# Reading a nanobody interface on a DUF1653 protein

The starting design is a 122-residue nanobody set against a DUF1653 domain-containing protein. All structures and outcomes here are a structural model's predictions, plausible but untested by experiment.

Target sequence: MNKIPNGIYEHYKGKQYEVLGIVHHSETVEPLVLYKALYEIPQFGKDSLWVRPLKIFTENVMVNGKETPRFKFVRKK

Starting nanobody: QVQLQESGGGLVQAGGSLRLSCAVSGSVSGISRMGWYRQAPGKQREFVASINSGGSTDYRDSVKGRFTISRDNAKNTVYLQMNSLKPEDTAVYYCNADKDSDYLPPIIERYWGQGTQVTVSS

The two are predicted to dock like this:
């Protein structure tokens, strides 16, 4: 569905993000996850904000031959 | 990075079959979706089939029932079995894979092979 809990998520590569909510693309109405990097990224600074289609955010990927969540819910903030 | 190499294309008579293979190498951790697109001369590249990490498939309507996509996760290889081929299927077929970049934050990157020619004669 279009609902995931807000809070702290861990990408399969180990970095953490805070999901702040679901937004919608104004032209396509596609649901996008709004999330914040919890680390500094040289070109984007601290606390950079990102969007990613909900379908992509929540799908699994292959890591070492194993189906693995792209982002795993860790805890509420 | 990720390299994709297609094989299995060729010339075949209408009604015949071909099986395309696409081997993926390099930094393959994080691949989510693989698929096939095709491009005939003078036309835009069009979707043919895709398969996600869990094995769920999607097909262009005009190939449904004739083409079957599958993947071998141990070999990092995707296949396209093409049956009941028609002249309209003539195109360069491109394999693709979606993967999160190694950069931070991870963004999805789409990788393409160089393509393999499929020619269906009447």
């Amino acid at each position: 569905m279009n609902k995931i809990p807000n809070g702290i998520y861990e990408h399969y590569k180990g970095k953490q993000y805070e999901v702040l909510g679901i937004v919608h693309h104004s032209e396509t109405v596609e649901p996008l996850v709004l999330y914040k990097a919890l680390y500094e990224i040289p070109q984007f600074g601290k606390d950079s904000l990102w969007v990613r289609p909900l379908k992509i955010f929540t799908e699994n990927v292959m890591v070492n031959g194993k189906e693995t969540p792209r982002f795993k819910f860790v805890r509420k903030k | 990075q990720v390299q994709l190499q297609e094989s299995g294309g060729g010339l075949v008579q209408a009604g015949g079959s071909l099986r395309l293979s696409c081997a993926v190498s390099g930094s393959v951790s994080g691949i989510s979706r693989m698929g096939w697109y095709r491009q005939a001369p003078g036309k835009q590249r069009e979707f043919v089939a895709s398969i996600n990490s869990g094995g769920s498939t999607d097909y262009r309507d005009s190939v449904k029932g004739r083409f079957t996509i599958s993947r071998d996760n141990a070999k990092n290889t995707v296949y396209l079995q093409m049956n009941s081929l028609k002249p309209e299927d003539t195109a360069v077929y491109y394999c693709n894979a979606d993967k999160d970049s190694d950069y931070l934050p991870p963004i999805i990157e789409r990788y393409w092979g160089q393509g393999t020619q499929v020619t269906v004669s009447s």

Numbering runs sequentially along each chain, with no antibody scheme. Residues belong to the nanobody unless marked as the target's.

In CDR1, G30 and I31 form backbone hydrogen bonds with the target's strand residue M62, while S32 hydrogen-bonds to target E59 and R70. S53 and G54 in CDR2 bond to target E67, and framework N73 rests against target M62.

In CDR3, D100 forms salt bridges with target R52 and R70, and D102 with target K13. L104, P105 and P106 lie across target H11, K15, Y17, Y39, I41 and W50, and I108 meets the target's helical I56.

Each round alters the incumbent, the best design so far, which is initially the starting design.

## Round 1: S53R/P106R

Problem: What happens with S53R in CDR2 and P106R in CDR3?

Solution: The variant underperforms badly in silico and has no reliable placement. S53 had hydrogen-bonded to target E67 and the backbone of target N60, while P106 lay against target H11. Arginine may be too long for either site, and at 106 it brings positive charge near target R52.

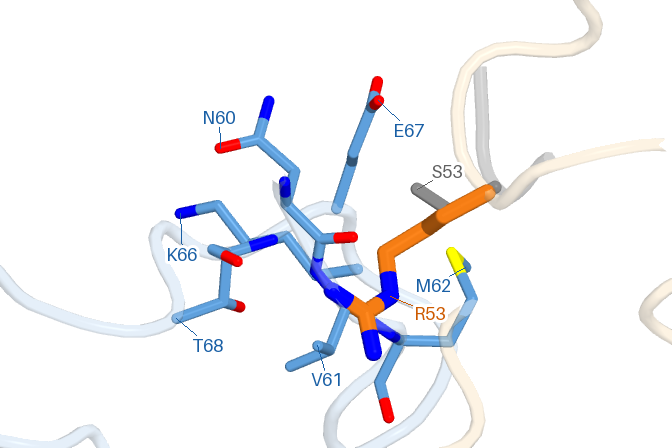
S53R overlaid on the earlier pose near target N60, M62 and E67, with the old side chain gray, the new one orange and target residues blue. Dashes in these pictures mark polar contacts in a single prediction; the description keeps to bonds found in a majority of the models.

## Round 2: G30V/I107V

Problem: How does G30V in CDR1 fare alongside I107V in CDR3?

Solution: It is far inferior by the score, and its pose is uncertain. I107 only grazed target R52, whereas G30 paired with the backbone of target M62. A branched side chain might disturb that pairing, though neither change is tested alone.

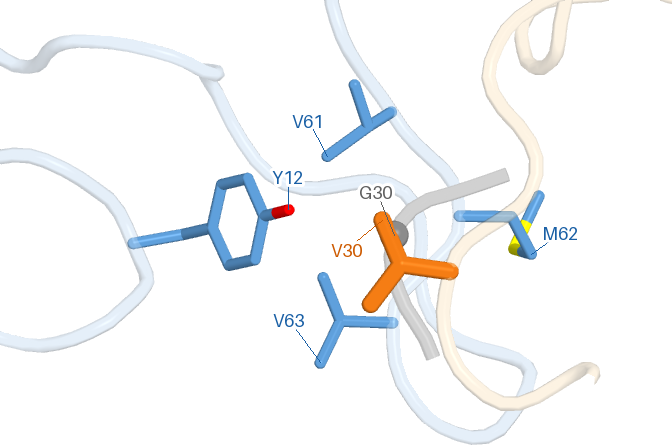
G30V near target V61, M62 and V63.

## Round 3: S53D/K99L

Problem: What follows from S53D in CDR2 with K99L in CDR3?

Solution: The pair underperforms by a wide margin in silico, and the model cannot settle on a pose. K99 had no lasting target contact. Aspartate at 53 would face target E67, so charge repulsion is a plausible cause.

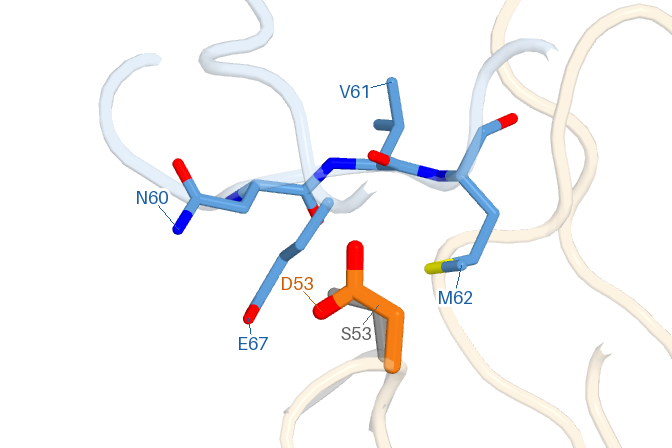
S53D overlaid on the earlier pose near target N60, M62 and E67.

## Round 4: D100Q/P106A

Problem: How does CDR3 respond to D100Q/P106A?

Solution: By the score, the result is greatly inferior, with no dependable pose. Neutral glutamine cannot reproduce the salt bridges from D100 to target R52 and R70. Alanine also removes the rigid proline ring beside target H11, so both changes could contribute.

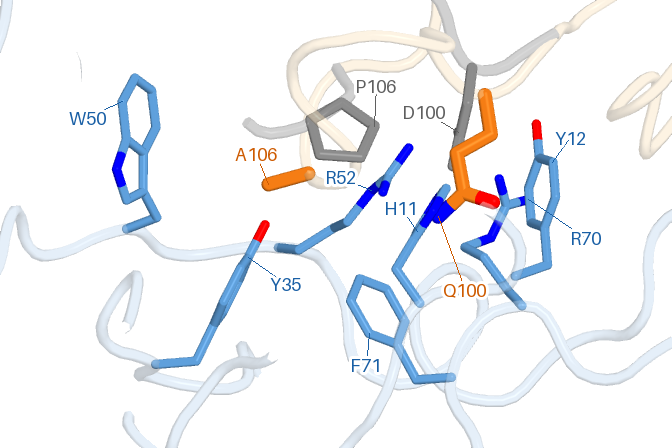
D100Q/P106A overlaid on the earlier pose near target H11, R52 and R70.

## Round 5: S32D/E109K

Problem: What do S32D in CDR1 and E109K in CDR3 do together?

Solution: They underperform severely in silico, leaving the placement unresolved. S32 had bonded to target E59 and R70 and leaned on target V61. Aspartate might suit the arginine but repel the glutamate. E109 lacked a steady target contact, so its charge reversal is harder to interpret.

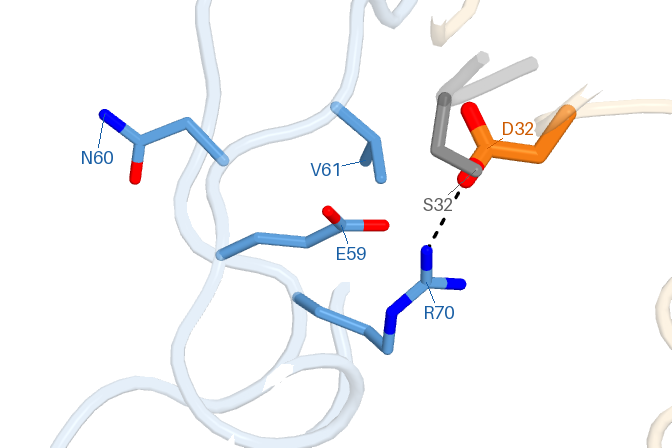
S32D near target E59, V61 and R70.

## Round 6: D100G/P105R

Problem: Where does D100G/P105R, both in CDR3, leave the design?

Solution: It is far inferior by the score, and no trustworthy pose emerges. Glycine removes the carboxylate that paired with target R52 and R70. Arginine replaces a compact ring that sat against target Y17, I41 and W50. Either loss could matter.

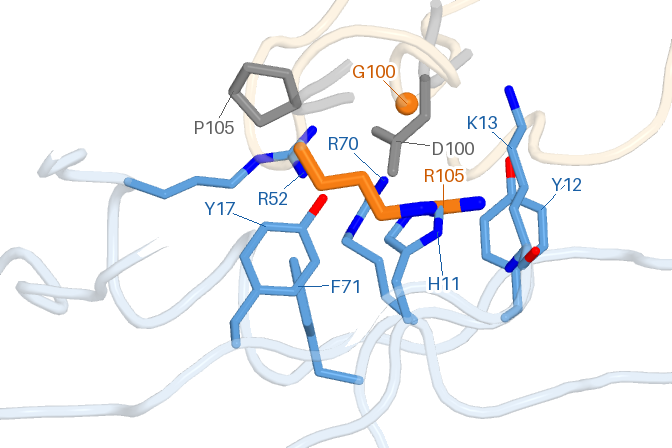
D100G/P105R overlaid on the earlier pose near target Y17, R52 and R70.

## Round 7: P105K/P106W

Problem: What comes of replacing the CDR3 prolines with P105K/P106W?

Solution: The variant roughly ties in silico, so the incumbent stays. K105 only brushes the target, but W106 leaves target H11 to settle against target I41, F44 and W50. The tryptophan may compensate for the packing P105 supplied. Elsewhere, D100 gains a hydrogen bond to target Y12, and S32 loses its contacts.

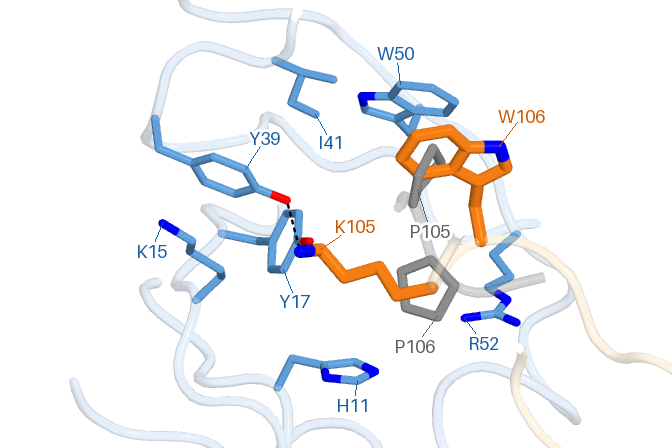
P105K/P106W near target Y17, I41 and W50, with the old binder overlaid on the new pose.

## Round 8: D100I/L104F

Problem: How does the CDR3 pair D100I/L104F compare?

Solution: It underperforms heavily in silico and cannot be placed with confidence. Isoleucine offers no charge to target R52 and R70, which probably hurts. Phenylalanine adds bulk where L104 met target K15 and Y39, with an effect that cannot be separated.

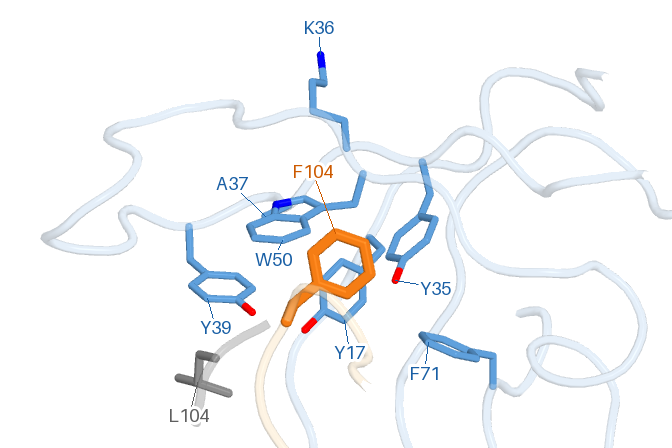
L104F overlaid on the earlier pose near target Y17, Y39 and W50.

## Round 9: S32G/D102N

Problem: What is the effect of S32G in CDR1 with D102N in CDR3?

Solution: This variant is superior by the score and becomes the incumbent. G32 gives up serine's hydrogen bonds and only skims target N60 and V61. N102 keeps hold of target K13 through a hydrogen bond in place of the salt bridge, and S53 now also presses against target E67. Glycine may let CDR1 settle more easily, but the contacts do not clearly explain the gain.

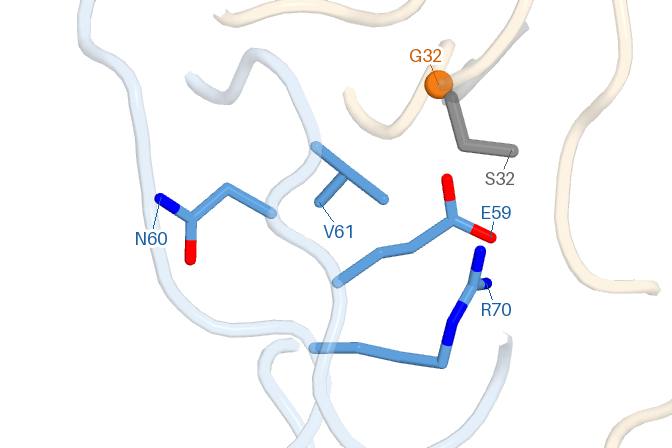
S32G near target E59, N60, V61 and R70.

## Round 10: S53V/L104E

Problem: How do S53V in CDR2 and L104E in CDR3 perform?

Solution: Together they outperform the incumbent in silico, and both are carried forward. V53 nestles against target N60, V61, M62 and E67, although the hydrogen bonds from positions 53 and 54 disappear. E104 retains leucine's contacts with target K15 and Y39. Valine plausibly suits the partly nonpolar strand surface, and glutamate the nearby lysine.

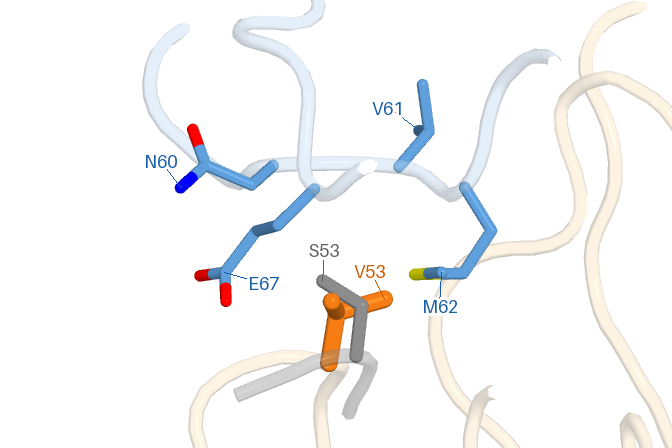
S53V near target N60, V61, M62 and E67.

## Round 11: G30L/R33W

Problem: What happens when CDR1 takes G30L/R33W?

Solution: The design is far inferior by the score, with no credible pose. R33 had formed a salt bridge with target E59, despite lying near the like-charged target K55, and tryptophan cannot supply that bridge. As in round 2, a side chain at 30 may also disrupt backbone pairing with target M62.

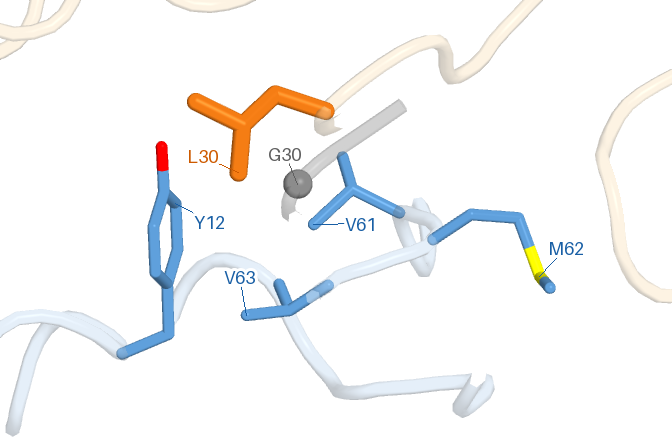
G30L near target V61, M62 and V63.

## Round 12: D100E/S101D

Problem: How does D100E/S101D in CDR3 measure up?

Solution: It underperforms in silico. E100 preserves the salt bridges to target R52 and R70 but loses the backbone bond to target K13 and the packing against target H11 and Y12. D101 keeps its own backbone bond to target K13. Retaining the charge at 100 seems to preserve the pose, while the longer side chain or the added acid may cost some fit.

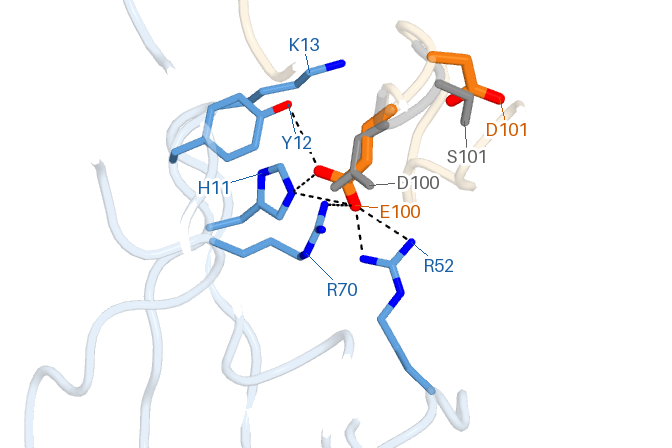
D100E/S101D near target H11, K13, R52 and R70.

## Round 13: R33T/S101D

Problem: What results from R33T in CDR1 with S101D in CDR3?

Solution: The pair is inferior by the score. Threonine removes the like-charge encounter with target K55, but also reduces the salt bridge with target E59 to a faint contact. D101 again bonds to target K13 through its backbone. S101D is shared with round 12, so the lost bridge may not be the cause.

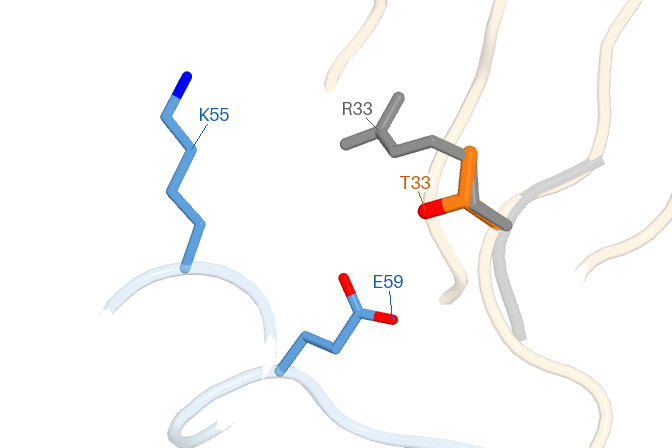
R33T near target K55 and E59.

## Round 14: V53S/E104Y

Problem: How does V53S in CDR2 fare with E104Y in CDR3?

Solution: In silico, it underperforms the incumbent. Serine restores the CDR2 hydrogen bonds but loses contact with target V61. Tyrosine adds contact with target I41 while removing the negative charge beside target K15. This supports the round 10 combination without showing which member matters more.

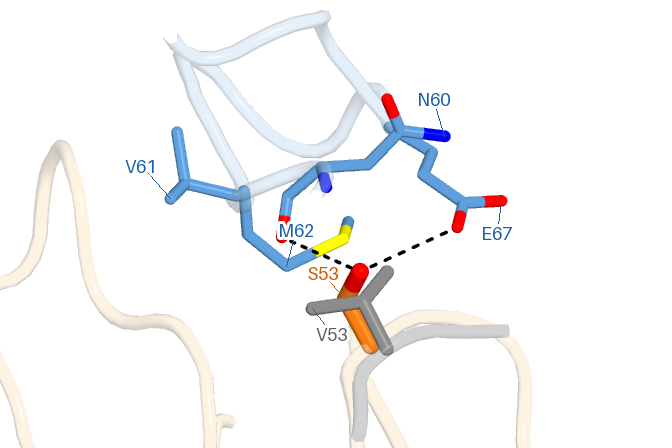
V53S near target N60, V61, M62 and E67.

## Round 15: I31V/P105L

Problem: What do I31V in CDR1 and P105L in CDR3 bring?

Solution: The score rates them inferior. V31 keeps the backbone bond to target M62, but L105 leaves target Y17 and W50 for target F44. P106 shifts from target H11 to target Y17 and I41, N102 loses its bond to target K13, and E104 leaves target Y39. This rearrangement suggests that P105 helps position the loop.

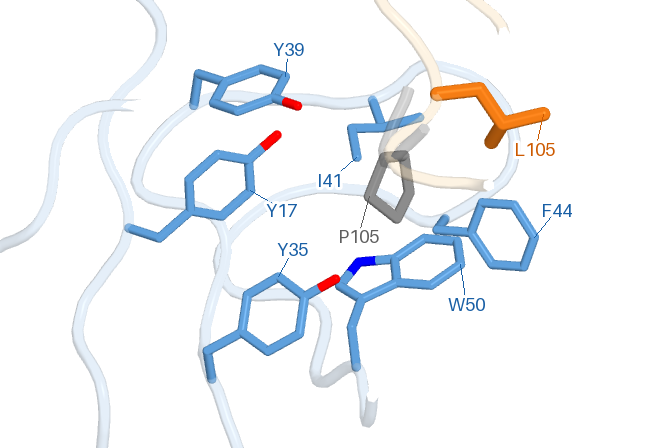
P105L near target Y17, F44 and W50.

## Round 16: I31L/P106W

Problem: How does I31L in CDR1 combine with P106W in CDR3?

Solution: The combination underperforms in silico. L31 preserves the pairing with target M62, and W106 reaches target I41 and W50. Although the loop gains backbone bonds, D100 loses its contacts with target H11 and its salt bridge to target R52. Accommodating tryptophan may displace D100 here, a loss not seen in round 7, when position 105 also changed.

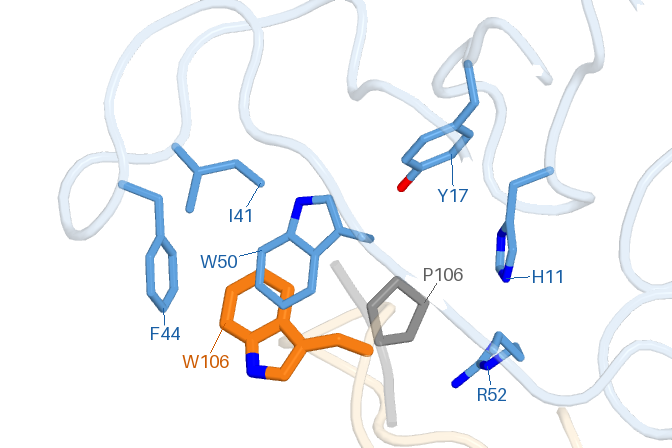
P106W near target H11, I41, W50 and R52.

## Round 17: S101N/I108L

Problem: What is the effect of S101N/I108L in CDR3?

Solution: The variant outperforms in silico and takes over as incumbent. N101 keeps the backbone bond to target K13, L108 still rests on target I56, and D100 stops packing against target Y12. These similar contacts leave the improvement unexplained.

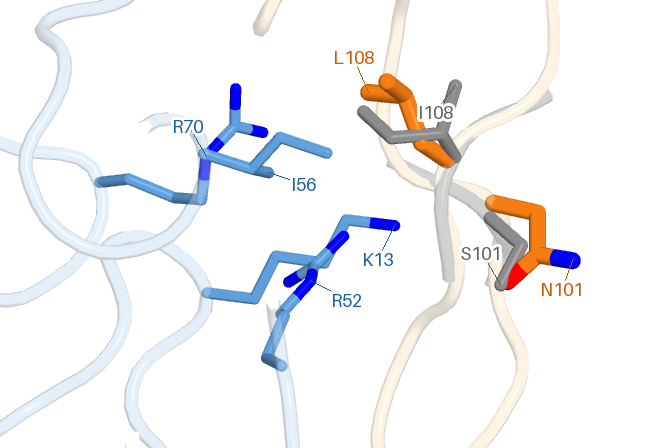
S101N/I108L near target K13 and I56.

## Round 18: G32R/D100Q

Problem: What follows from G32R in CDR1 with D100Q in CDR3?

Solution: By the score it is far inferior, and its placement is unreliable. Arginine adds bulk and charge where glycine just grazed target N60 and V61. Glutamine again removes the charge that paired with target R52 and R70, as in round 4.

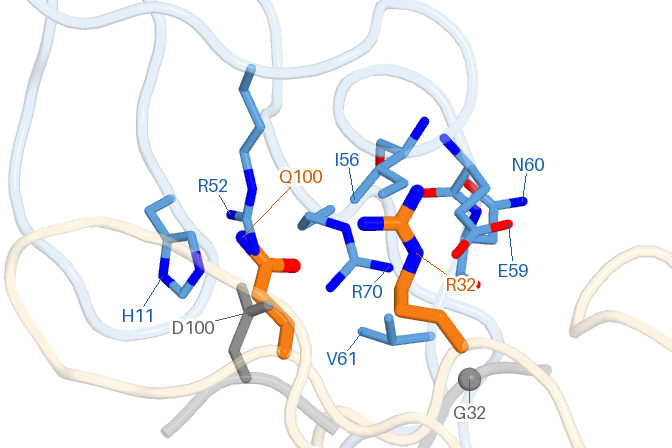
G32R/D100Q overlaid on the earlier pose near target R52, V61 and R70.

## What the target wants

The best design comes from round 17 and carries S32G/S53V/S101N/D102N/L104E/I108L. It far outperforms the start in silico, with a confidently predicted interface.

Final nanobody: QVQLQESGGGLVQAGGSLRLSCAVSGSVSGIGRMGWYRQAPGKQREFVASINVGGSTDYRDSVKGRFTISRDNAKNTVYLQMNSLKPEDTAVYYCNADKDNNYEPPILERYWGQGTQVTVSS

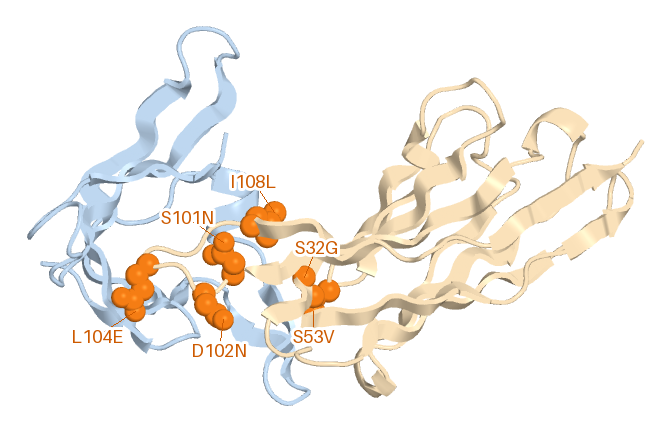
The whole final complex, with the target pale blue, the binder pale orange and the side chains that differ from the start as orange spheres.

Changes always came in pairs, so preferences at single positions are inferences. Most consistently, the predictions favor aspartate at 100, facing target R52, R70 and H11. Every variant with a neutral residue there lost its pose.

Along the target's M62 strand, they favor backbone pairing from G30 and I31, glycine at 32 and a compact, nonpolar valine at 53. They disfavor bulk at 30 and charge at 32 or 53.

In the rest of CDR3, they favor neutral asparagines at 101 and 102 beside target K13, and glutamate at 104, which forms a salt bridge with target K15 in the final model. Prolines suit 105, against target Y17 and W50, and 106, against target H11, while leucine suits 108, against target I56. The predictions argue against an extra acid at 101, and against larger residues that rearrange this loop, even when they add new contacts.